# Designing a minibinder against a bacterial DUF2089 family protein

The target is a bacterial protein of the DUF2089 family, or possibly one domain of it. Its binding site is mostly helical, with aromatic and aliphatic side chains lying among charged ones, many of them lysines and arginines.

Target sequence: MIPLWLENLEEEEWEFIRKFILSSGSLKEMAGIYGVTYPTMRLRLDRLIEKIRLQEKEESDDYVLLIKRLALNDKLDFDTAKILIDNYRKEK

The binder is an 86-residue miniprotein with three helices.

Starting sequence: NNDDDEEEEARVRALLRRIKRLFRAAMAELARLIREYEAAGGEERKSLAKKIEKAFGDVVFYADLFALEAARLPPGESWPDLLFSN

Folding the sequences together gives this model.
Amino acid sequence: MIPLWLENLEEEEWEFIRKFILSSGSLKEMAGIYGVTYPTMRLRLDRLIEKIRLQEKEESDDYVLLIKRLALNDKLDFDTAKILIDNYRKEK
Amino acid sequence: NNDDDEEEEARVRALLRRIKRLFRAAMAELARLIREYEAAGGEERKSLAKKIEKAFGDVVFYADLFALEAARLPPGESWPDLLFSN
């Protein structure tokens, strides 16, 4: 069930993501689950985000960025942008 | 032009709120699928894994849009704080 870019994550990092998703992104709830302070939980999330974004830079493409910027400027709807990006990535 | 800057910032923040709602909806759908996957077995897990991959892609898509739009805010605000705060 692991997406391709998540294959580089340790099992503990995946468990963190799973619990984060199941907690609806609540760092307060996550801090309770892990028995740590909110600032400690925030630091863990920041480190995980940085790791994921470094891996996504390998996928970065000027065309994908253009589609996202067009959607943000209301030139495309978000669903259309997803379709275009998905199809572009399949043809690569 | 301070009025134009304030109007633009208000537009950016309104769009960020909309993207955040879409992000939260995508997170909820992904959570639902993960729960189904953990309760399922056999061939059901195979189909659910594909749906989870797509749902996770939606979560990442809206998070990326949020981060891109948040770059238009004045310096000093962190997009993860804005997106993941309660």

All structures and binding effects here are computed, and confirming them would take experiments. Each variant is made from the best design so far, called the baseline, and compared with it. Residues belong to the binder unless marked as the target's.

## 1. L30→W/A49→L/R72→Q

The variant L30→W/A49→L/R72→Q ranks lower than the starting design. In helix 1, L30 rests against target I21. Tryptophan reaches target I17 as well, but nearby M27, A31 and R35 lose contact with target F20, I21 and L22, respectively. The large ring may crowd its neighbours, although the helix 2 substitutions, which make no lasting contact, could also contribute.

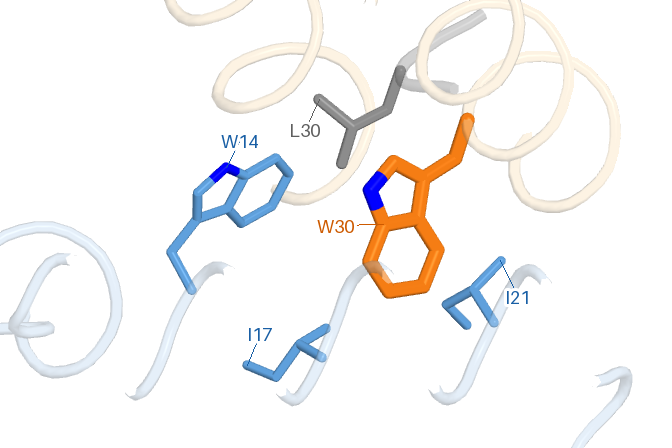
L30→W is shown beside target W14, I17 and I21, with the old side chain gray, the new one orange and target residues blue. These views use one predicted model apiece and draw its polar contacts as dashes; only those that persist from model to model count as bonds in the text.

## 2. F56→I/D64→W/L65→E

Together, F56→I/D64→W/L65→E are predicted to be severely damaging. In the baseline's helix 2, F56 touches target W5 and L6, D64 forms salt bridges with target R53 and K68, and L65 lies against target K68, L72 and F78. The variant cannot be placed reliably on the target, so lost charge pairing and disrupted hydrophobic packing are only possible explanations.

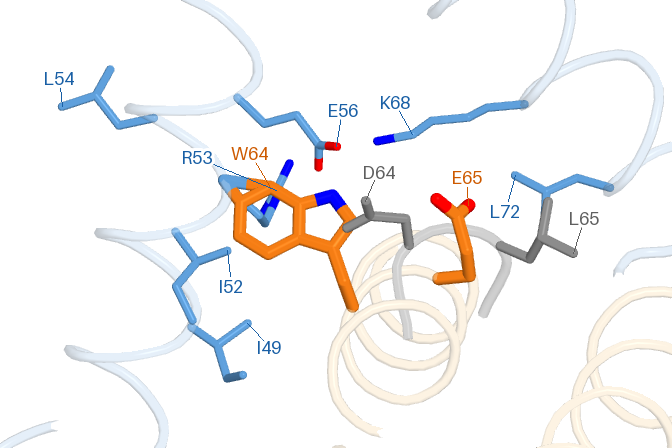
D64→W/L65→E appear with target residues including R53, K68, L72 and F78.

## 3. L65→W

On its own, L65→W gives a far poorer predicted binder. Leucine fits among target K68, L72 and F78, whereas tryptophan yields no dependable model of the complex. Both are hydrophobic, which suggests that size or shape matters at this helix 2 position.

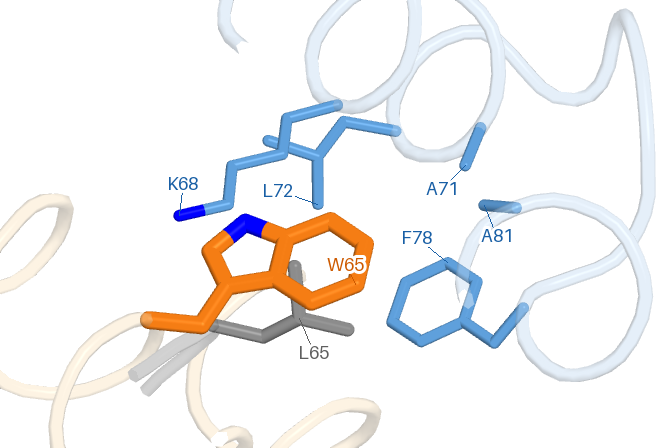
L65→W is drawn among target K68, A71, L72, F78 and A81.

## 4. L15→Q/W79→E/N86→R

With L15→Q/W79→E/N86→R, the design ranks lower. Position 15 in helix 1 trades packing against target L72 for a hydrogen bond to its backbone. In helix 3, glutamate loses the contacts W79 makes with target I49 and R53. At the chain's end, arginine gives up a hydrogen bond to target S26. The missing aromatic surface is a plausible cost, though it is not tested alone.

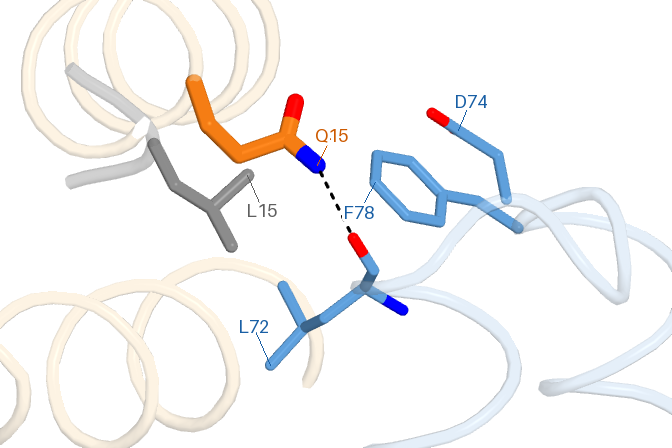
L15→Q is shown near target L72, D74 and F78.

## 5. E38→N/Y62→S

The pair E38→N/Y62→S ranks far below the baseline. E38 in helix 1 normally pairs with target R18, while Y62 in helix 2 leans on target F78 and hydrogen-bonds to target K82. Asparagine lacks the charge, and serine lacks the ring and the reach. Either loss could matter, but there is no trustworthy bound structure to inspect.

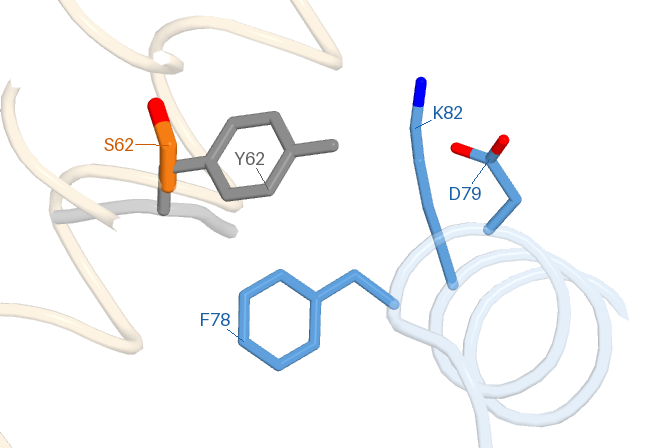
Y62→S appears beside target F78, D79 and K82.

## 6. L30→A

The substitution L30→A is predicted to be advantageous and enters the baseline. Alanine still touches target I21, as leucine does. Elsewhere, E53 gains contact with target P3 and F61 loses target A81. A small side chain may let helix 1 settle more comfortably, and alanine also favors helical structure.

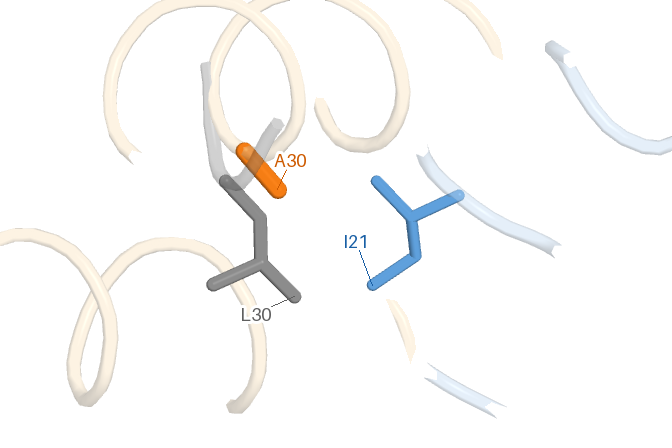
L30→A is drawn next to target I21.

## 7. F61→E

Introducing F61→E makes a much poorer predicted binder. In the current baseline, this helix 2 ring lies against target K82. Glutamate instead forms salt bridges with target K68 and R89. These apparently cannot replace the aromatic packing, perhaps because charged groups must shed water to enter an interface.

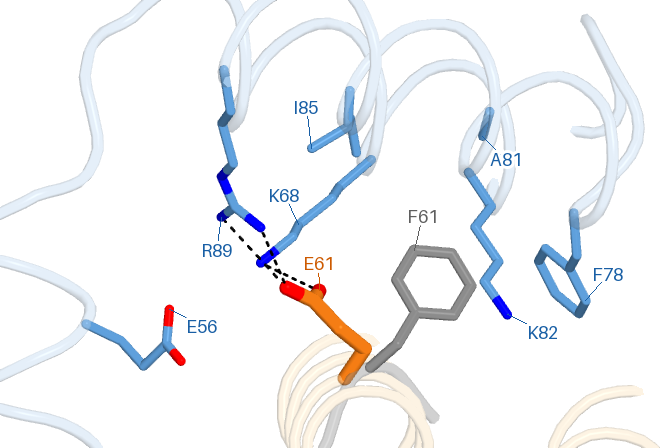
F61→E is shown with target residues including K68, F78, K82 and R89.

## 8. I19→V/E53→M

I19→V/E53→M is predicted to be tolerated, ranking about level with the baseline, and is not carried forward. Valine preserves the helix 1 contact with target F78. In helix 2, position 53 switches from target P3 to target I2 and L6, so this added hydrophobic contact comes with no evident net benefit.

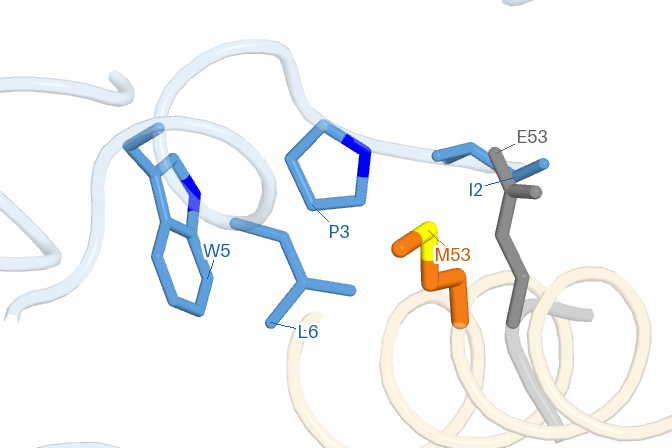
E53→M appears near target I2, P3, W5 and L6.

## 9. A30→Y/E38→Y/G57→I

The combination A30→Y/E38→Y/G57→I ranks lower. Y30 still meets target I21, but M27, I34 and R35 lose contacts along target F20 to L22, much as happens with tryptophan at position 30. Y38 also forfeits the salt bridge to target R18, while position 57 stays out of contact. Crowding and lost charge pairing may both contribute.

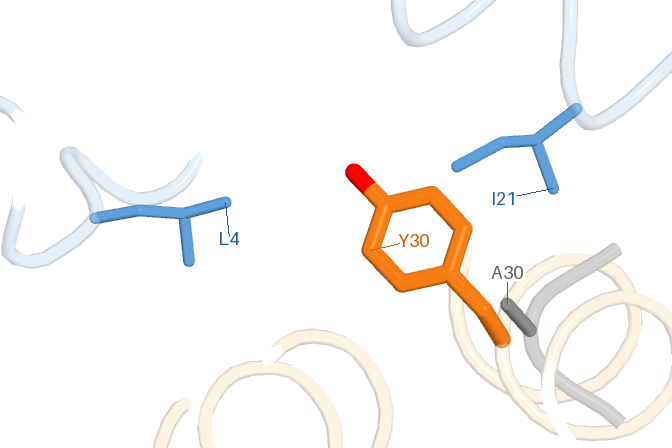
A30→Y is drawn with target L4 and I21.

## 10. V60→I/A67→D

In helix 2, V60→I/A67→D is predicted to be damaging. V60 sits against target W5, whereas isoleucine only grazes target I52 and E56. Aspartate turns a marginal contact with target R53 into a salt bridge. The lost packing may outweigh that gain, or aspartate's low helix propensity may carry its own cost.

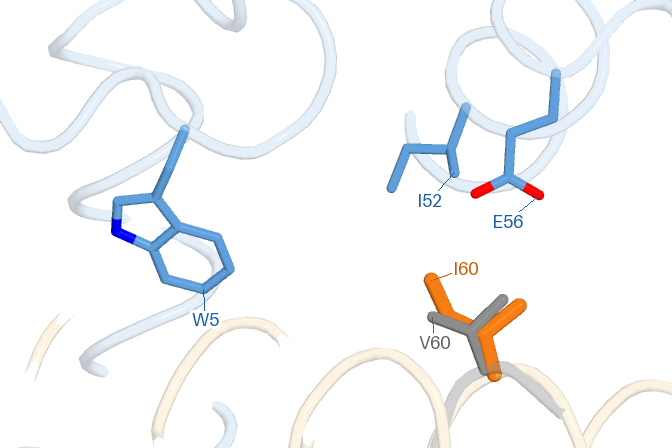
V60→I is shown beside target W5, I52 and E56.

## 11. F56→L/L68→E/P80→V

The variant F56→L/L68→E/P80→V ranks higher and becomes the baseline. In helix 2, F56 touches target W5, L6, I17 and I21, while the smaller leucine settles against target W5 and W14. E68 keeps contact with target L72 but gives up target L65 and K68. In helix 3, valine packs against target R42 and I49, which proline only brushes. A better fit at 56 or 80 is plausible, but the credit cannot be divided.

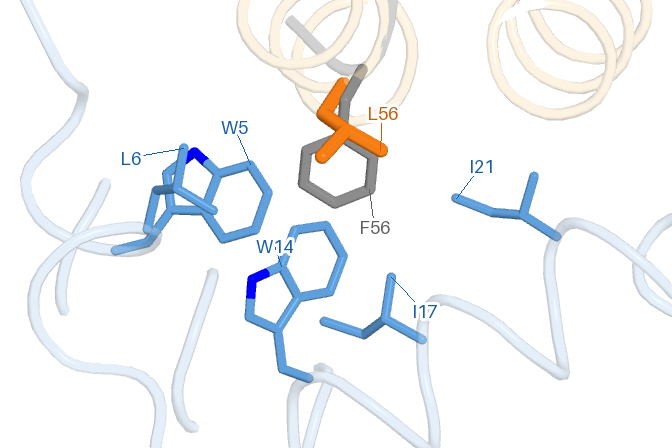
F56→L appears among target W5, L6, W14, I17 and I21.

## 12. R18→K/A31→R/E68→Q

A far poorer predicted binder results from R18→K/A31→R/E68→Q. In helix 1, K18 gains a salt bridge to target D74 and a hydrogen bond to the backbone of target L72, and R31 extends its contact from target I21 to L22. Q68 swaps packing on target L72 for a hydrogen bond to target K68. However, I19, W79 and V80 lose target F78, R53 and I49, respectively. The local contacts do not explain the drop; the distant losses hint that the binder shifts.

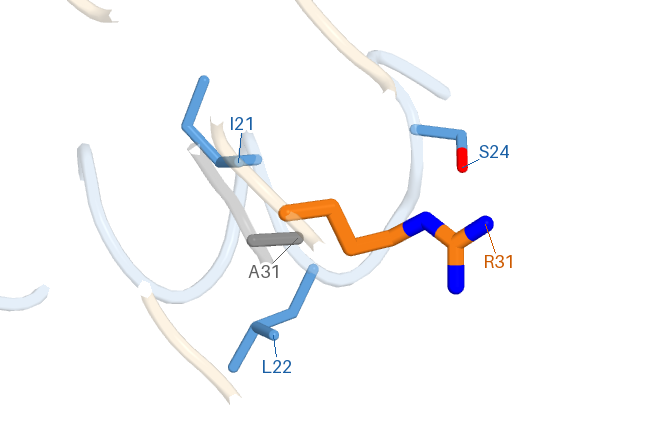
A31→R is drawn near target I21, L22 and S24.

## 13. F61→V/Y62→E

F61→V/Y62→E is predicted to be highly damaging. These adjacent helix 2 rings together cover target K68, F78 and K82, and without them no convincing bound arrangement emerges. Alongside variants 5 and 7, this suggests that aromatic surface suits this patch, where it can lie against phenylalanine and the hydrocarbon stems of lysines.

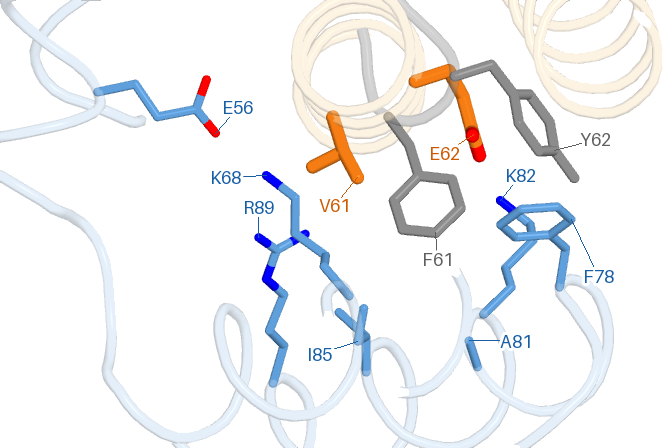
F61→V/Y62→E are shown with target residues including K68, F78, K82 and I85.

## 14. E43→A/L56→F/D64→E

With E43→A/L56→F/D64→E, the design ranks far lower. Position 43 has no stable target contact either way. F56 returns to its earlier partners and leaves target W14. E64 loses the salt bridges to target R53 and K68 and sits near the negatively charged target E56. The extra methylene probably misplaces the charge, though the restored phenylalanine may add to the penalty.

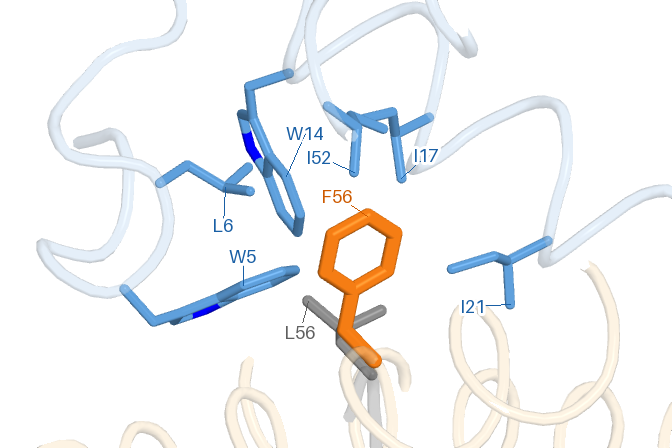
L56→F appears among target W5, L6, W14, I17, I21 and I52.

## 15. M27→N/D58→T

The substitutions M27→N/D58→T give a much poorer predicted binder. In helix 1, asparagine hydrogen-bonds to the backbone of target I21 and touches target S24, but abandons methionine's contact with target F20. In helix 2, threonine loses the salt bridge to target K82, and the hydrogen bond from Y62 to that lysine also disappears. Either site could account for the decline.

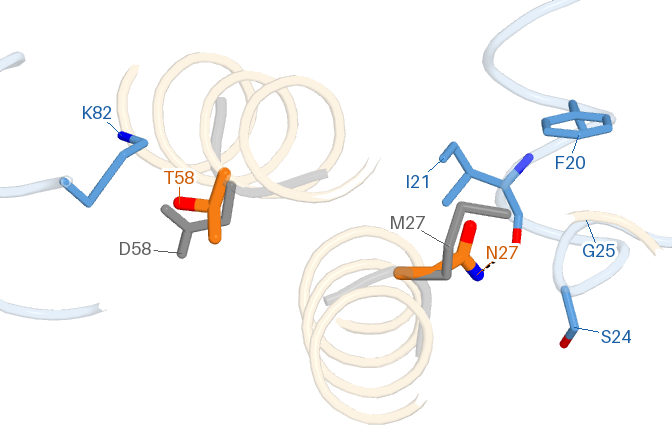
M27→N/D58→T are drawn with target F20, I21, S24, G25 and K82.

## 16. D64→E/E69→Q

D64→E/E69→Q ranks below the baseline. Again E64 approaches target E56 in place of pairing with target R53 and K68. Q69 makes fuller contact with target L72, and E68 picks up a salt bridge to target K68, without making up the difference. The repeated pattern suggests that aspartate's length matters at 64, although neither variant isolates it.

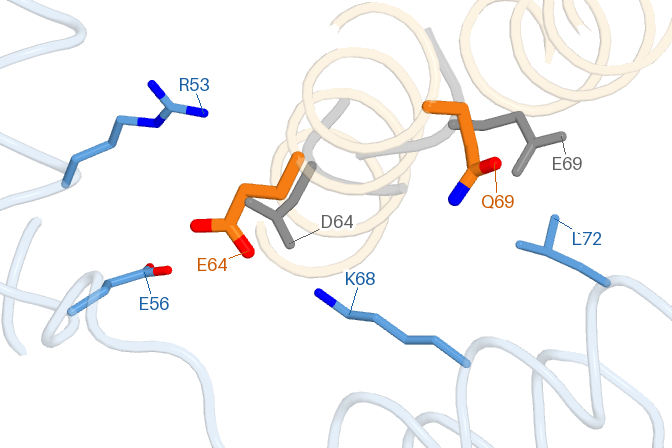
D64→E/E69→Q are shown beside target R53, E56, K68 and L72.

## 17. E68→L

The reversion E68→L is predicted to be tolerated, with essentially no change in rank, so the baseline keeps glutamate. Leucine retains target L72 and regains target L65 and K68, while F61 loses target K68. This indifference suggests that the gain in variant 11 comes mainly from position 56, position 80 or both.

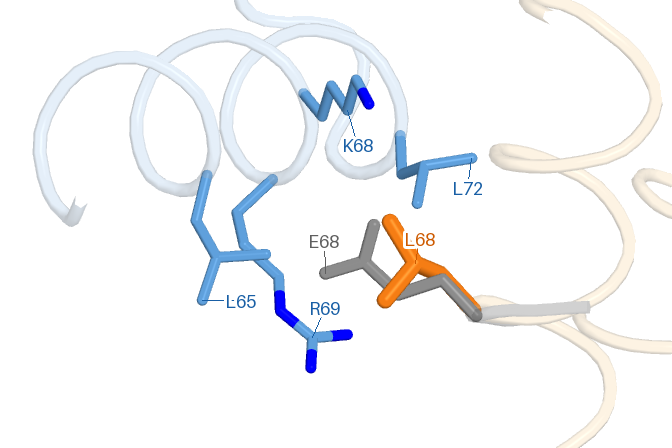
E68→L appears next to target L65, K68, R69 and L72.

## 18. M27→V/V60→M/L65→E

Combining M27→V/V60→M/L65→E is predicted to be strongly damaging. V27 exchanges target F20 for S24, and M60 adds target R53 to its contacts with target W5 and I52. E65 keeps leucine's neighbours, target K68, L72 and F78, but places a charge on a largely nonpolar surface. That mismatch is a likely cost, possibly compounded by the loss of target F20.

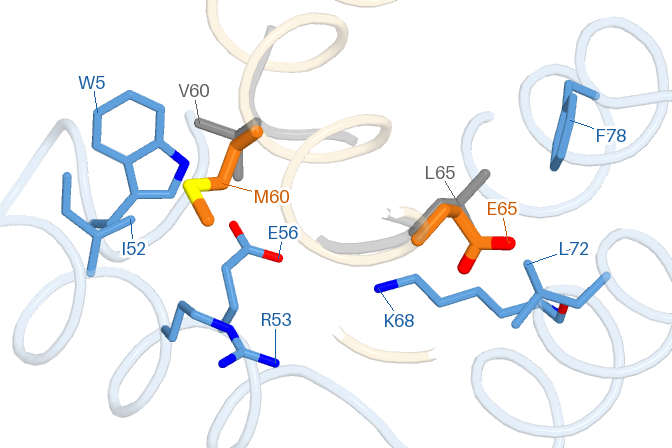
V60→M/L65→E are drawn with target residues including W5, I52, R53, K68, L72 and F78.

## 19. N1→P/F84→L

The pair N1→P/F84→L gives a better predicted binder and is carried forward. Position 1 makes no persistent target contact before or after. In helix 3, leucine keeps target F20 but releases target L45, while M27 gains target S24. A smaller side chain may fit more easily, but the contacts do not clearly explain the gain or show which substitution provides it.

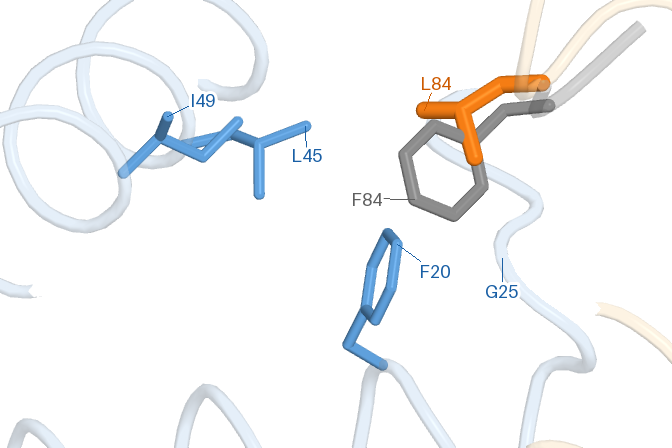
F84→L is shown near target F20, G25, L45 and I49.

## The resulting design

Variant 19 is the best design overall and ranks far higher than the start. It carries N1→P/L30→A/F56→L/L68→E/P80→V/F84→L.

Final sequence: PNDDDEEEEARVRALLRRIKRLFRAAMAEAARLIREYEAAGGEERKSLAKKIEKALGDVVFYADLFAEEAARLPPGESWVDLLLSN

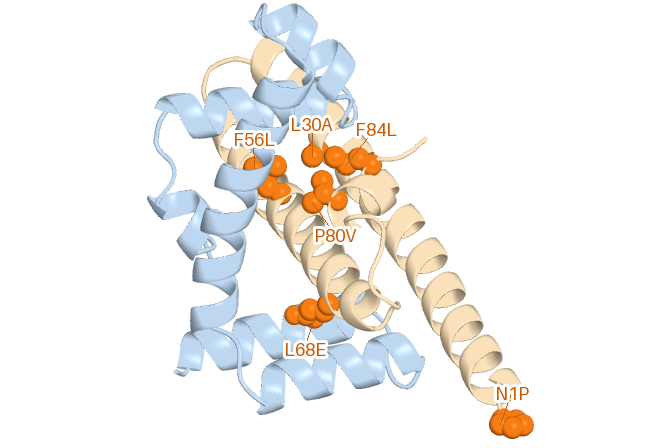
The whole final complex is shown with the target pale blue, the binder pale orange and side chains that differ from the start as orange spheres.

## What this target wants from a binder

The predictions favor a helix 2 that presents F61, Y62 and L65 to the patch formed by target K68, L72, F78 and K82. Single substitutions give the clearest warnings: avoid glutamate at 61 and tryptophan at 65. Combined substitutions also argue against a charge at 65 and against removing the ring at 62.

Around this core, the favored designs place acids opposite basic residues: E38 with target R18, D58 with target K82, and D64 with target R53 and K68. The evidence comes from combined changes, but it suggests that geometry matters as well as charge, with aspartate preferred to glutamate at 64.

Elsewhere, the predictions favor hydrophobic side chains of the appropriate size. Alanine suits position 30 against target I21, where variants with large rings rank lower. Leucine at 56 and 84 and valine at 80 accompany improvements, while M27, V60 and W79 appear worth keeping. Position 68 accepts either leucine or glutamate. Avoid trading established packing for a new salt bridge or hydrogen bond, since variants making that exchange are repeatedly poorer predicted binders.